# Minibinder variants against Wag31

The target was the cell wall synthesis protein Wag31 from Amycolatopsis.

Target sequence: MSFSTEVEFGNSPIGRRGYAKADVDAFVGRIAKTFAGEDDLTAAEVHHVMFAKPLIGKRGYDEREVDEFLDAVEEELISRTGVRVHRLPTQAADERNPAQQLQDS

Starting binder sequence: SALSRMIEGQYGDLMEAKDDYLRARAERKARGAPMSEEEKYAFKKASLMFDRFAYMLKQLLEAGLLTEAQKELYQKTLRMREEHLRSYGQ

Predicted complex (target, then binder):
Amino acid sequence: MSFSTEVEFGNSPIGRRGYAKADVDAFVGRIAKTFAGEDDLTAAEVHHVMFAKPLIGKRGYDEREVDEFLDAVEEELISRTGVRVHRLPTQAADERNPAQQLQDS
Amino acid sequence: SALSRMIEGQYGDLMEAKDDYLRARAERKARGAPMSEEEKYAFKKASLMFDRFAYMLKQLLEAGLLTEAQKELYQKTLRMREEHLRSYGQ
Repeated sequence: MSFSTEVEFGNSPIGRRGYAKADVDAFVGRIAKTFAGEDDLTAAEVHHVMFAKPLIGKRGYDEREVDEFLDAVEEELISRTGVRVHRLPTQAADERNPAQQLQDS
Repeated sequence: SALSRMIEGQYGDLMEAKDDYLRARAERKARGAPMSEEEKYAFKKASLMFDRFAYMLKQLLEAGLLTEAQKELYQKTLRMREEHLRSYGQ
């Protein structure tokens, strides 16, 4: 049941800047090392990571593809450690929505 | 300053994600339909961007690195996040 960190991301769609490729690649490298036991990223760090925009004239990675991969990484880290992502205060309204895992997991 | 420019840029990215969601929501409401997959994705993306931006500002606040205007932006961000989360499916 090993989680694979081998991933390729497409370019952002026309009209979208995406995420700077160097920033994403560096973070994916840290993810791979973490699963190999050579680094110590936490689910909270994965949840809250921020990437720069690409340089003018450059296309970044597709944000949806990156975000979906990071969501899977966060879930895997939670499963391995049992440590949930600590969330910021909210009214605690429980809304059935795709973001529920970002708040409760 | 470099910190202020970074904060402004990330806030702009958050607002873009929020605007994408609001556009999809308005289109869905105009049709009287259940949430589309595009609206669900845009909601999730904006939720994530709220989490990221608010967390960054919280860490900077605790480090004593925010101006008074940026402290106000942090409180505004928390209120906007609450409003955003309540809007799901509405």

All structures and outcomes here come from computed predictions, and no affinity was measured.

## A17D

The calculation favored A17D over the starting design. In the binder's first helix, A17 had made no steady contact, whereas D17 formed a salt bridge with target R16. That pairing probably outweighed the nearby negative charge of target E63 and a lost hydrogen bond between binder R52 and the backbone of target H47. This variant became the reference.

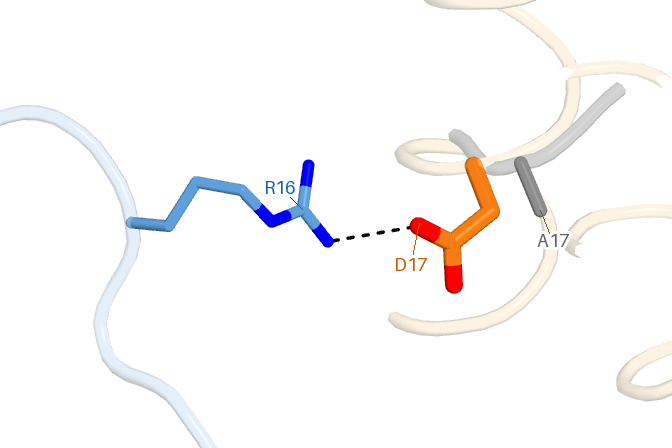
A17D beside target R16, with the old side chain in gray, the new one in orange and target residues in blue. The close-ups each come from a single predicted structure, whose polar contacts are dashed; a bond that most other predictions lack is treated as absent in the text.

## K45E

K45E was strongly disfavored by the calculation. From the binder's second helix, K45 had hydrogen-bonded to target Y19 and formed salt bridges with target E63 and D67. With glutamate there, no reliable binding pose emerged, presumably because an acid repels this acidic patch. The reference kept K45.

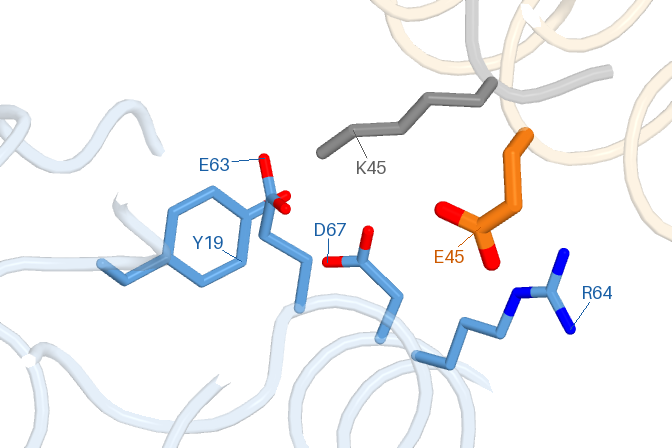
K45E with target Y19, E63, R64 and D67.

## R52D

The calculation weighed heavily against R52D. Binder R52, in helix 2, had lain against target H48 and M50, hydrogen-bonded to target Y19 and the V49 backbone, and paired with target D67. The variant could not be placed confidently on the target. Aspartate likely lacks both the reach and the charge for this site, and R52 stayed.

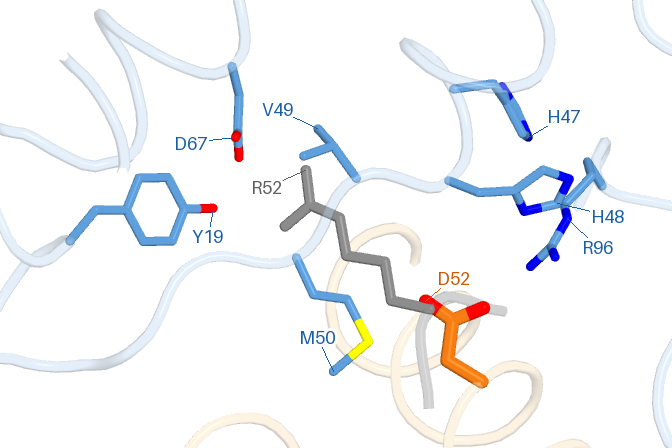
R52D with target Y19, H47, H48, V49, M50, D67 and R96.

## Y88F

Y88F was neither favored nor disfavored. In a loop near the binder's end, Y88 had rested on target A99, while F88 had no steady partner. Binder L85 also lost touch with target Q103. These contacts with the target's tail appeared dispensable, and the swap was not carried forward.

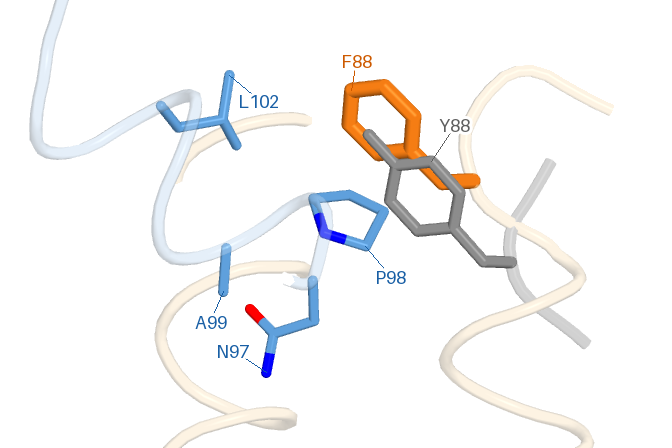
Y88F with target N97, P98, A99 and L102.

## L48F

With L48F, the variant was disfavored by a wide margin. The helix 2 leucine had packed against target D67, but the phenylalanine met target H47 instead, in a shifted pose. The larger ring may not fit between binder K45 and R52 without disturbing the interface. Leucine was retained.

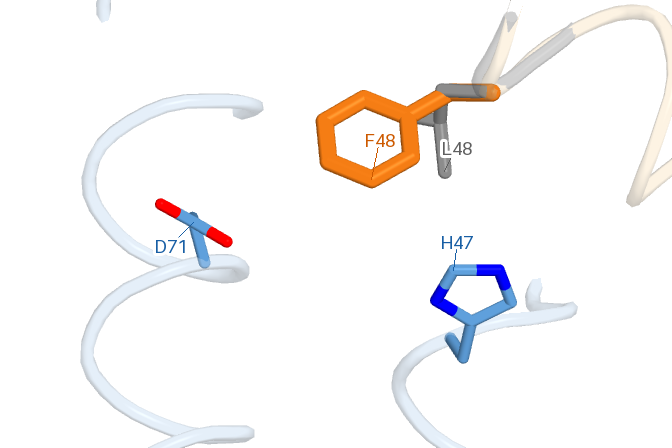
L48F with target H47 and D71, the old binder superimposed on the new pose.

## D13N

The calculation was indifferent to D13N. Both the aspartate and its neutral counterpart leaned on target K53 from binder helix 1, suggesting that the negative charge contributed little here. The reference was unchanged.

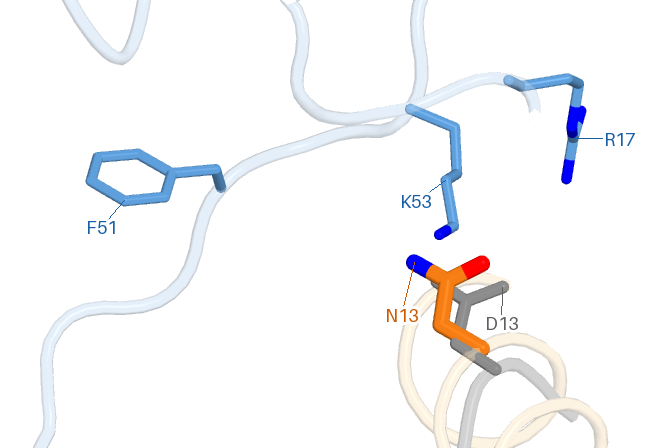
D13N with target R17, F51 and K53.

## D51L

D51L was sharply disfavored by the calculation. In binder helix 2, D51 had hydrogen-bonded to target H47. Leucine still touched that histidine but could not supply the bond, and the pose moved. Binder L48 left target D67, and binder R52 lost its bond to target Y19. New contacts, including a salt bridge from binder R81 to target D94, did not compensate. The aspartate may help hold helix 2 in register, and it was kept.

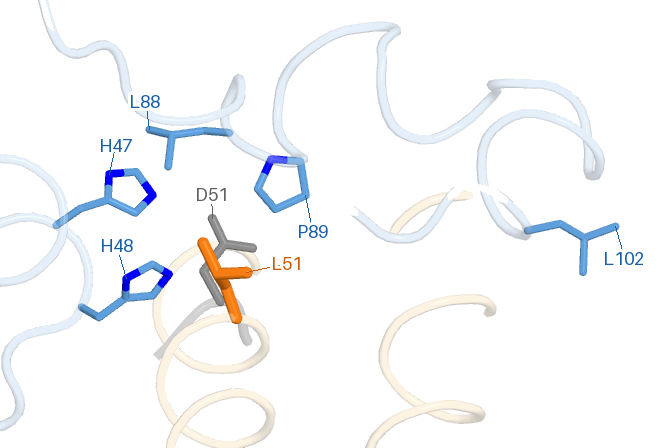
D51L with target H47, H48, L88, P89 and L102.

## R81H

The calculation disfavored R81H. In the binder's third helix, R81 had only grazed target Q103, and histidine found no steady contact. The pose nevertheless shifted, separating binder L48 from target D67 and breaking the bond from binder R52 to target Y19. The effect seemed indirect, and the swap was dropped.

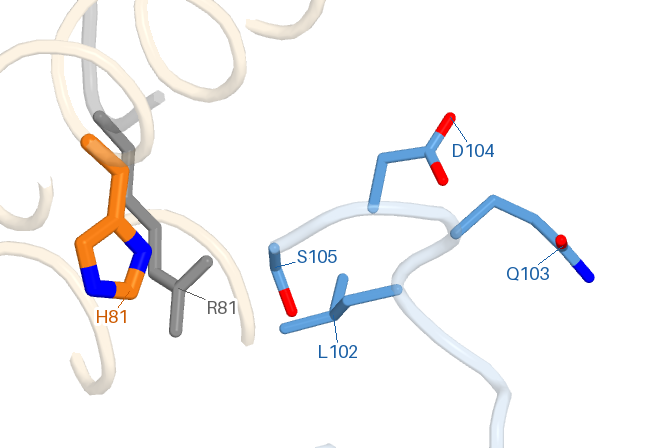
R81H with target L102, Q103, D104 and S105.

## R81Q

R81Q was heavily disfavored. Glutamine made no lasting target contact, and the binder again moved, gaining a salt bridge between its D13 and target R17. Binder L85 parted from target Q103, but that had also happened harmlessly with Y88F. The contacts did not explain so large a drop, and R81 remained.

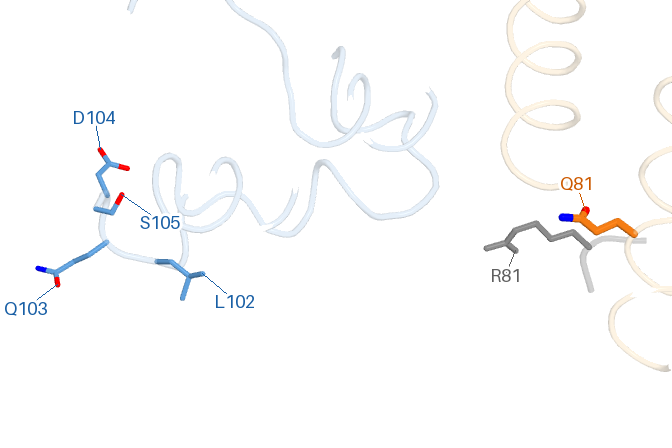
R81Q with target L102, Q103, D104 and S105.

## R81V

R81V was also disfavored by the calculation. In an altered pose, both the valine and binder D51 settled against target L88. The added packing evidently did not make up for removing the long, charged arginine, so the reference stood.

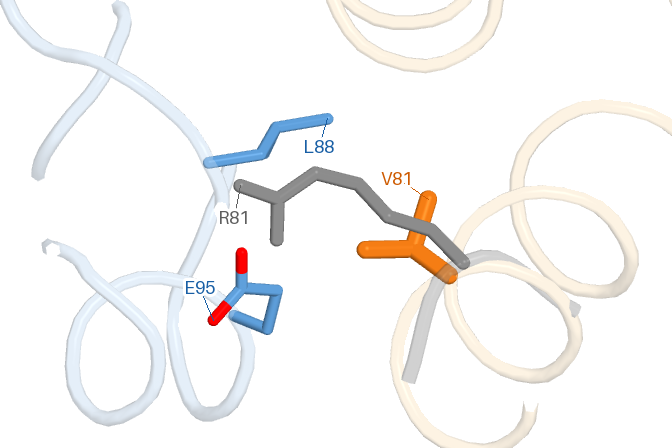
R81V with target L88 and E95, the old binder superimposed on the new pose.

## R81L

The calculation went against R81L. Leucine reached target T90, and binder E16 gained a salt bridge with target R17, but the binder L48 contact with target D67 and the binder R52 bond to target Y19 disappeared. Polar and nonpolar replacements had now both fallen short of R81, which was kept. Its charge might suit the target's acidic tail, or it might support the binder's own structure, but the contacts established neither.

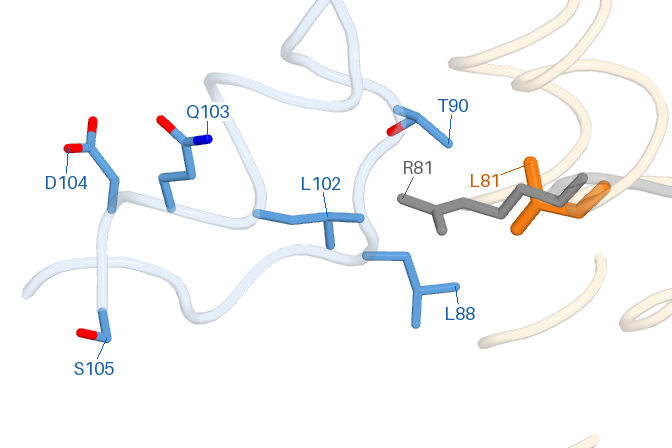
R81L with target L88, T90, L102, Q103, D104 and S105.

## S47K

S47K made no real difference to the calculation. The serine in binder helix 2 had no steady target contact, and the longer lysine merely brushed target D104. So glancing an encounter probably added little despite the opposite charges, and the swap was not adopted.

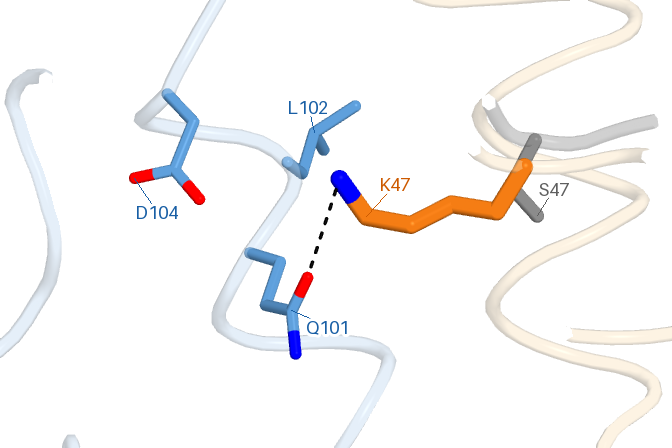
S47K with target Q101, L102 and D104.

## Q10F

Q10F was favored by the calculation. In binder helix 1, Q10 had touched only target M50, whereas phenylalanine lay across target M50, F51 and A52. An aromatic ring suits this nonpolar loop, and the broader packing likely outweighed the lost contacts of binder M56 with target M50 and binder L85 with target Q103. The reference now carried A17D + Q10F.

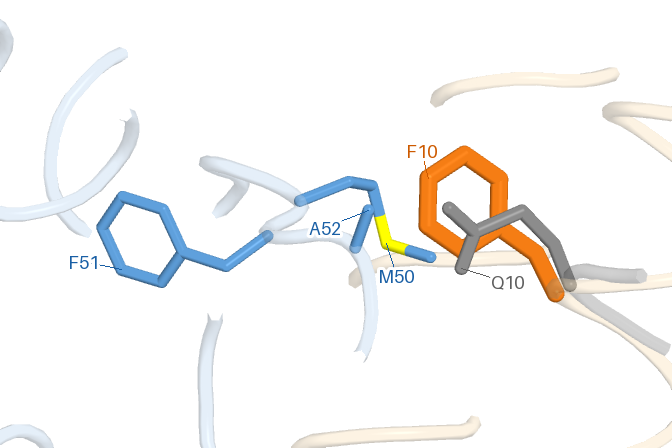
Q10F with target M50, F51 and A52.

## D20E

The calculation had no preference between D20E and the new reference. Either acid formed a salt bridge from binder helix 1 to target R16, so the extra length seemed unimportant. Binder K44 also gained a salt bridge with target D71, without apparent benefit. D20 was retained.

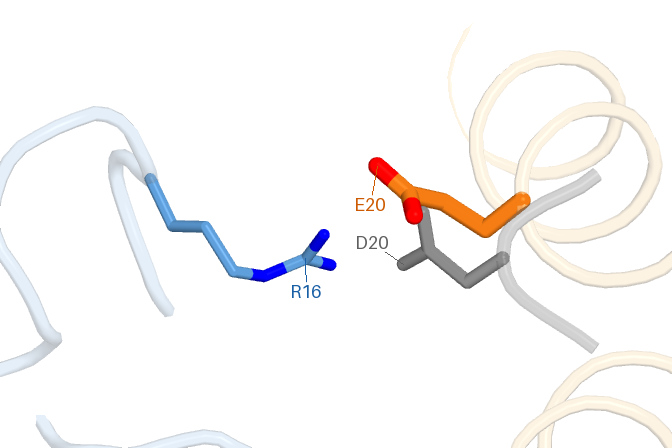
D20E with target R16.

## K45R

K45R was strongly disfavored by the calculation. Arginine preserved the lysine's hydrogen bond to target Y19 and its salt bridges with target E63 and D67, but brought positive charge close to target R16. Repulsion there, or the bulkier end group, may explain the drop. Together with K45E, this suggested that both charge and shape mattered, and lysine stayed.

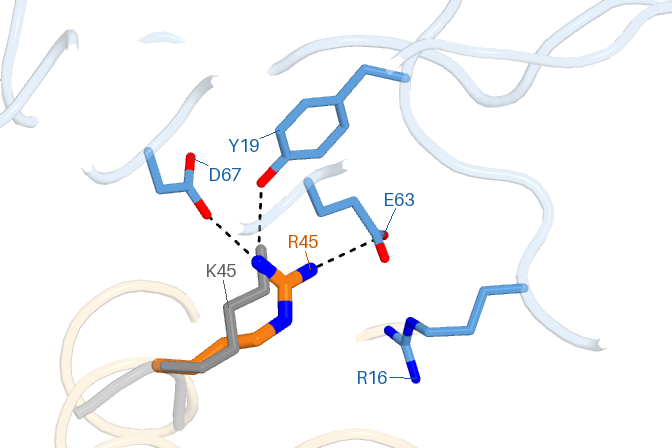
K45R with target R16, Y19, E63 and D67.

## K44G

K44G came out level with the reference. The lysine in binder helix 2 had made only marginal contact with target D71, and glycine made none. Unlike its neighbor K45, this side chain appeared expendable, though the swap was not kept.

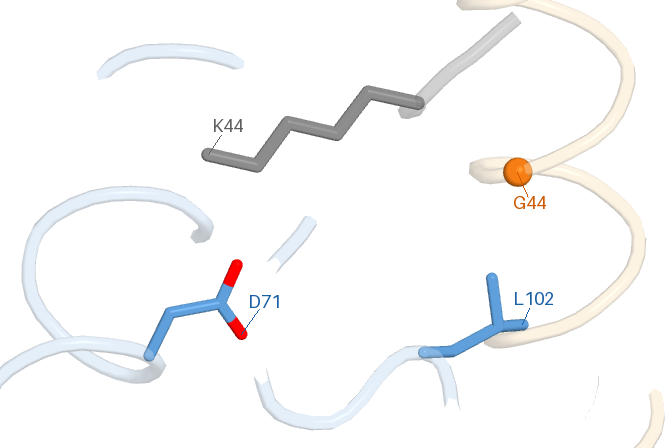
K44G with target D71 and L102.

## Final design

The best design overall was A17D + Q10F. The calculation strongly favored it over the start, and its interface was predicted with confidence.

Final binder sequence: SALSRMIEGFYGDLMEDKDDYLRARAERKARGAPMSEEEKYAFKKASLMFDRFAYMLKQLLEAGLLTEAQKELYQKTLRMREEHLRSYGQ

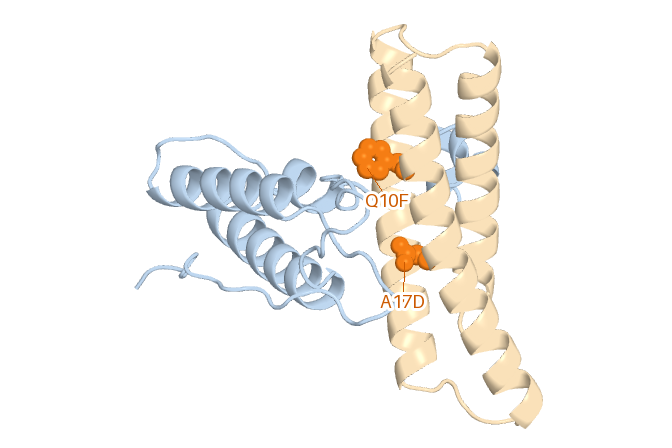
The whole final complex, with the target in pale blue, the binder in pale orange and the side chains changed from the start as orange spheres.

## What the predictions favor against Wag31

Binder helix 2 carried the core of the modelled interface. The predictions favor lysine at position 45 and arginine at 52, both engaging target Y19 and the acidic surface around target D67. They also favor leucine over a bulky ring at 48, and a hydrogen-bonding aspartate at 51 facing target H47. Binder Y41 and Y55 added packing against target R64 and H48, respectively, but were not varied.

In helix 1, the predictions favor an aromatic side chain at binder position 10 to cover target M50, F51 and A52, and an acid at 17 to meet target R16. Either acid served at binder position 20. Binder positions 13, 44, 47 and 88 tolerated the swaps tried, without gain.

The predictions argue against acids at binder positions 45 and 52, arginine at 45, phenylalanine at 48 and leucine at 51. They also favor leaving binder R81 alone, since every replacement tried was disfavored even though the arginine hardly touched the target.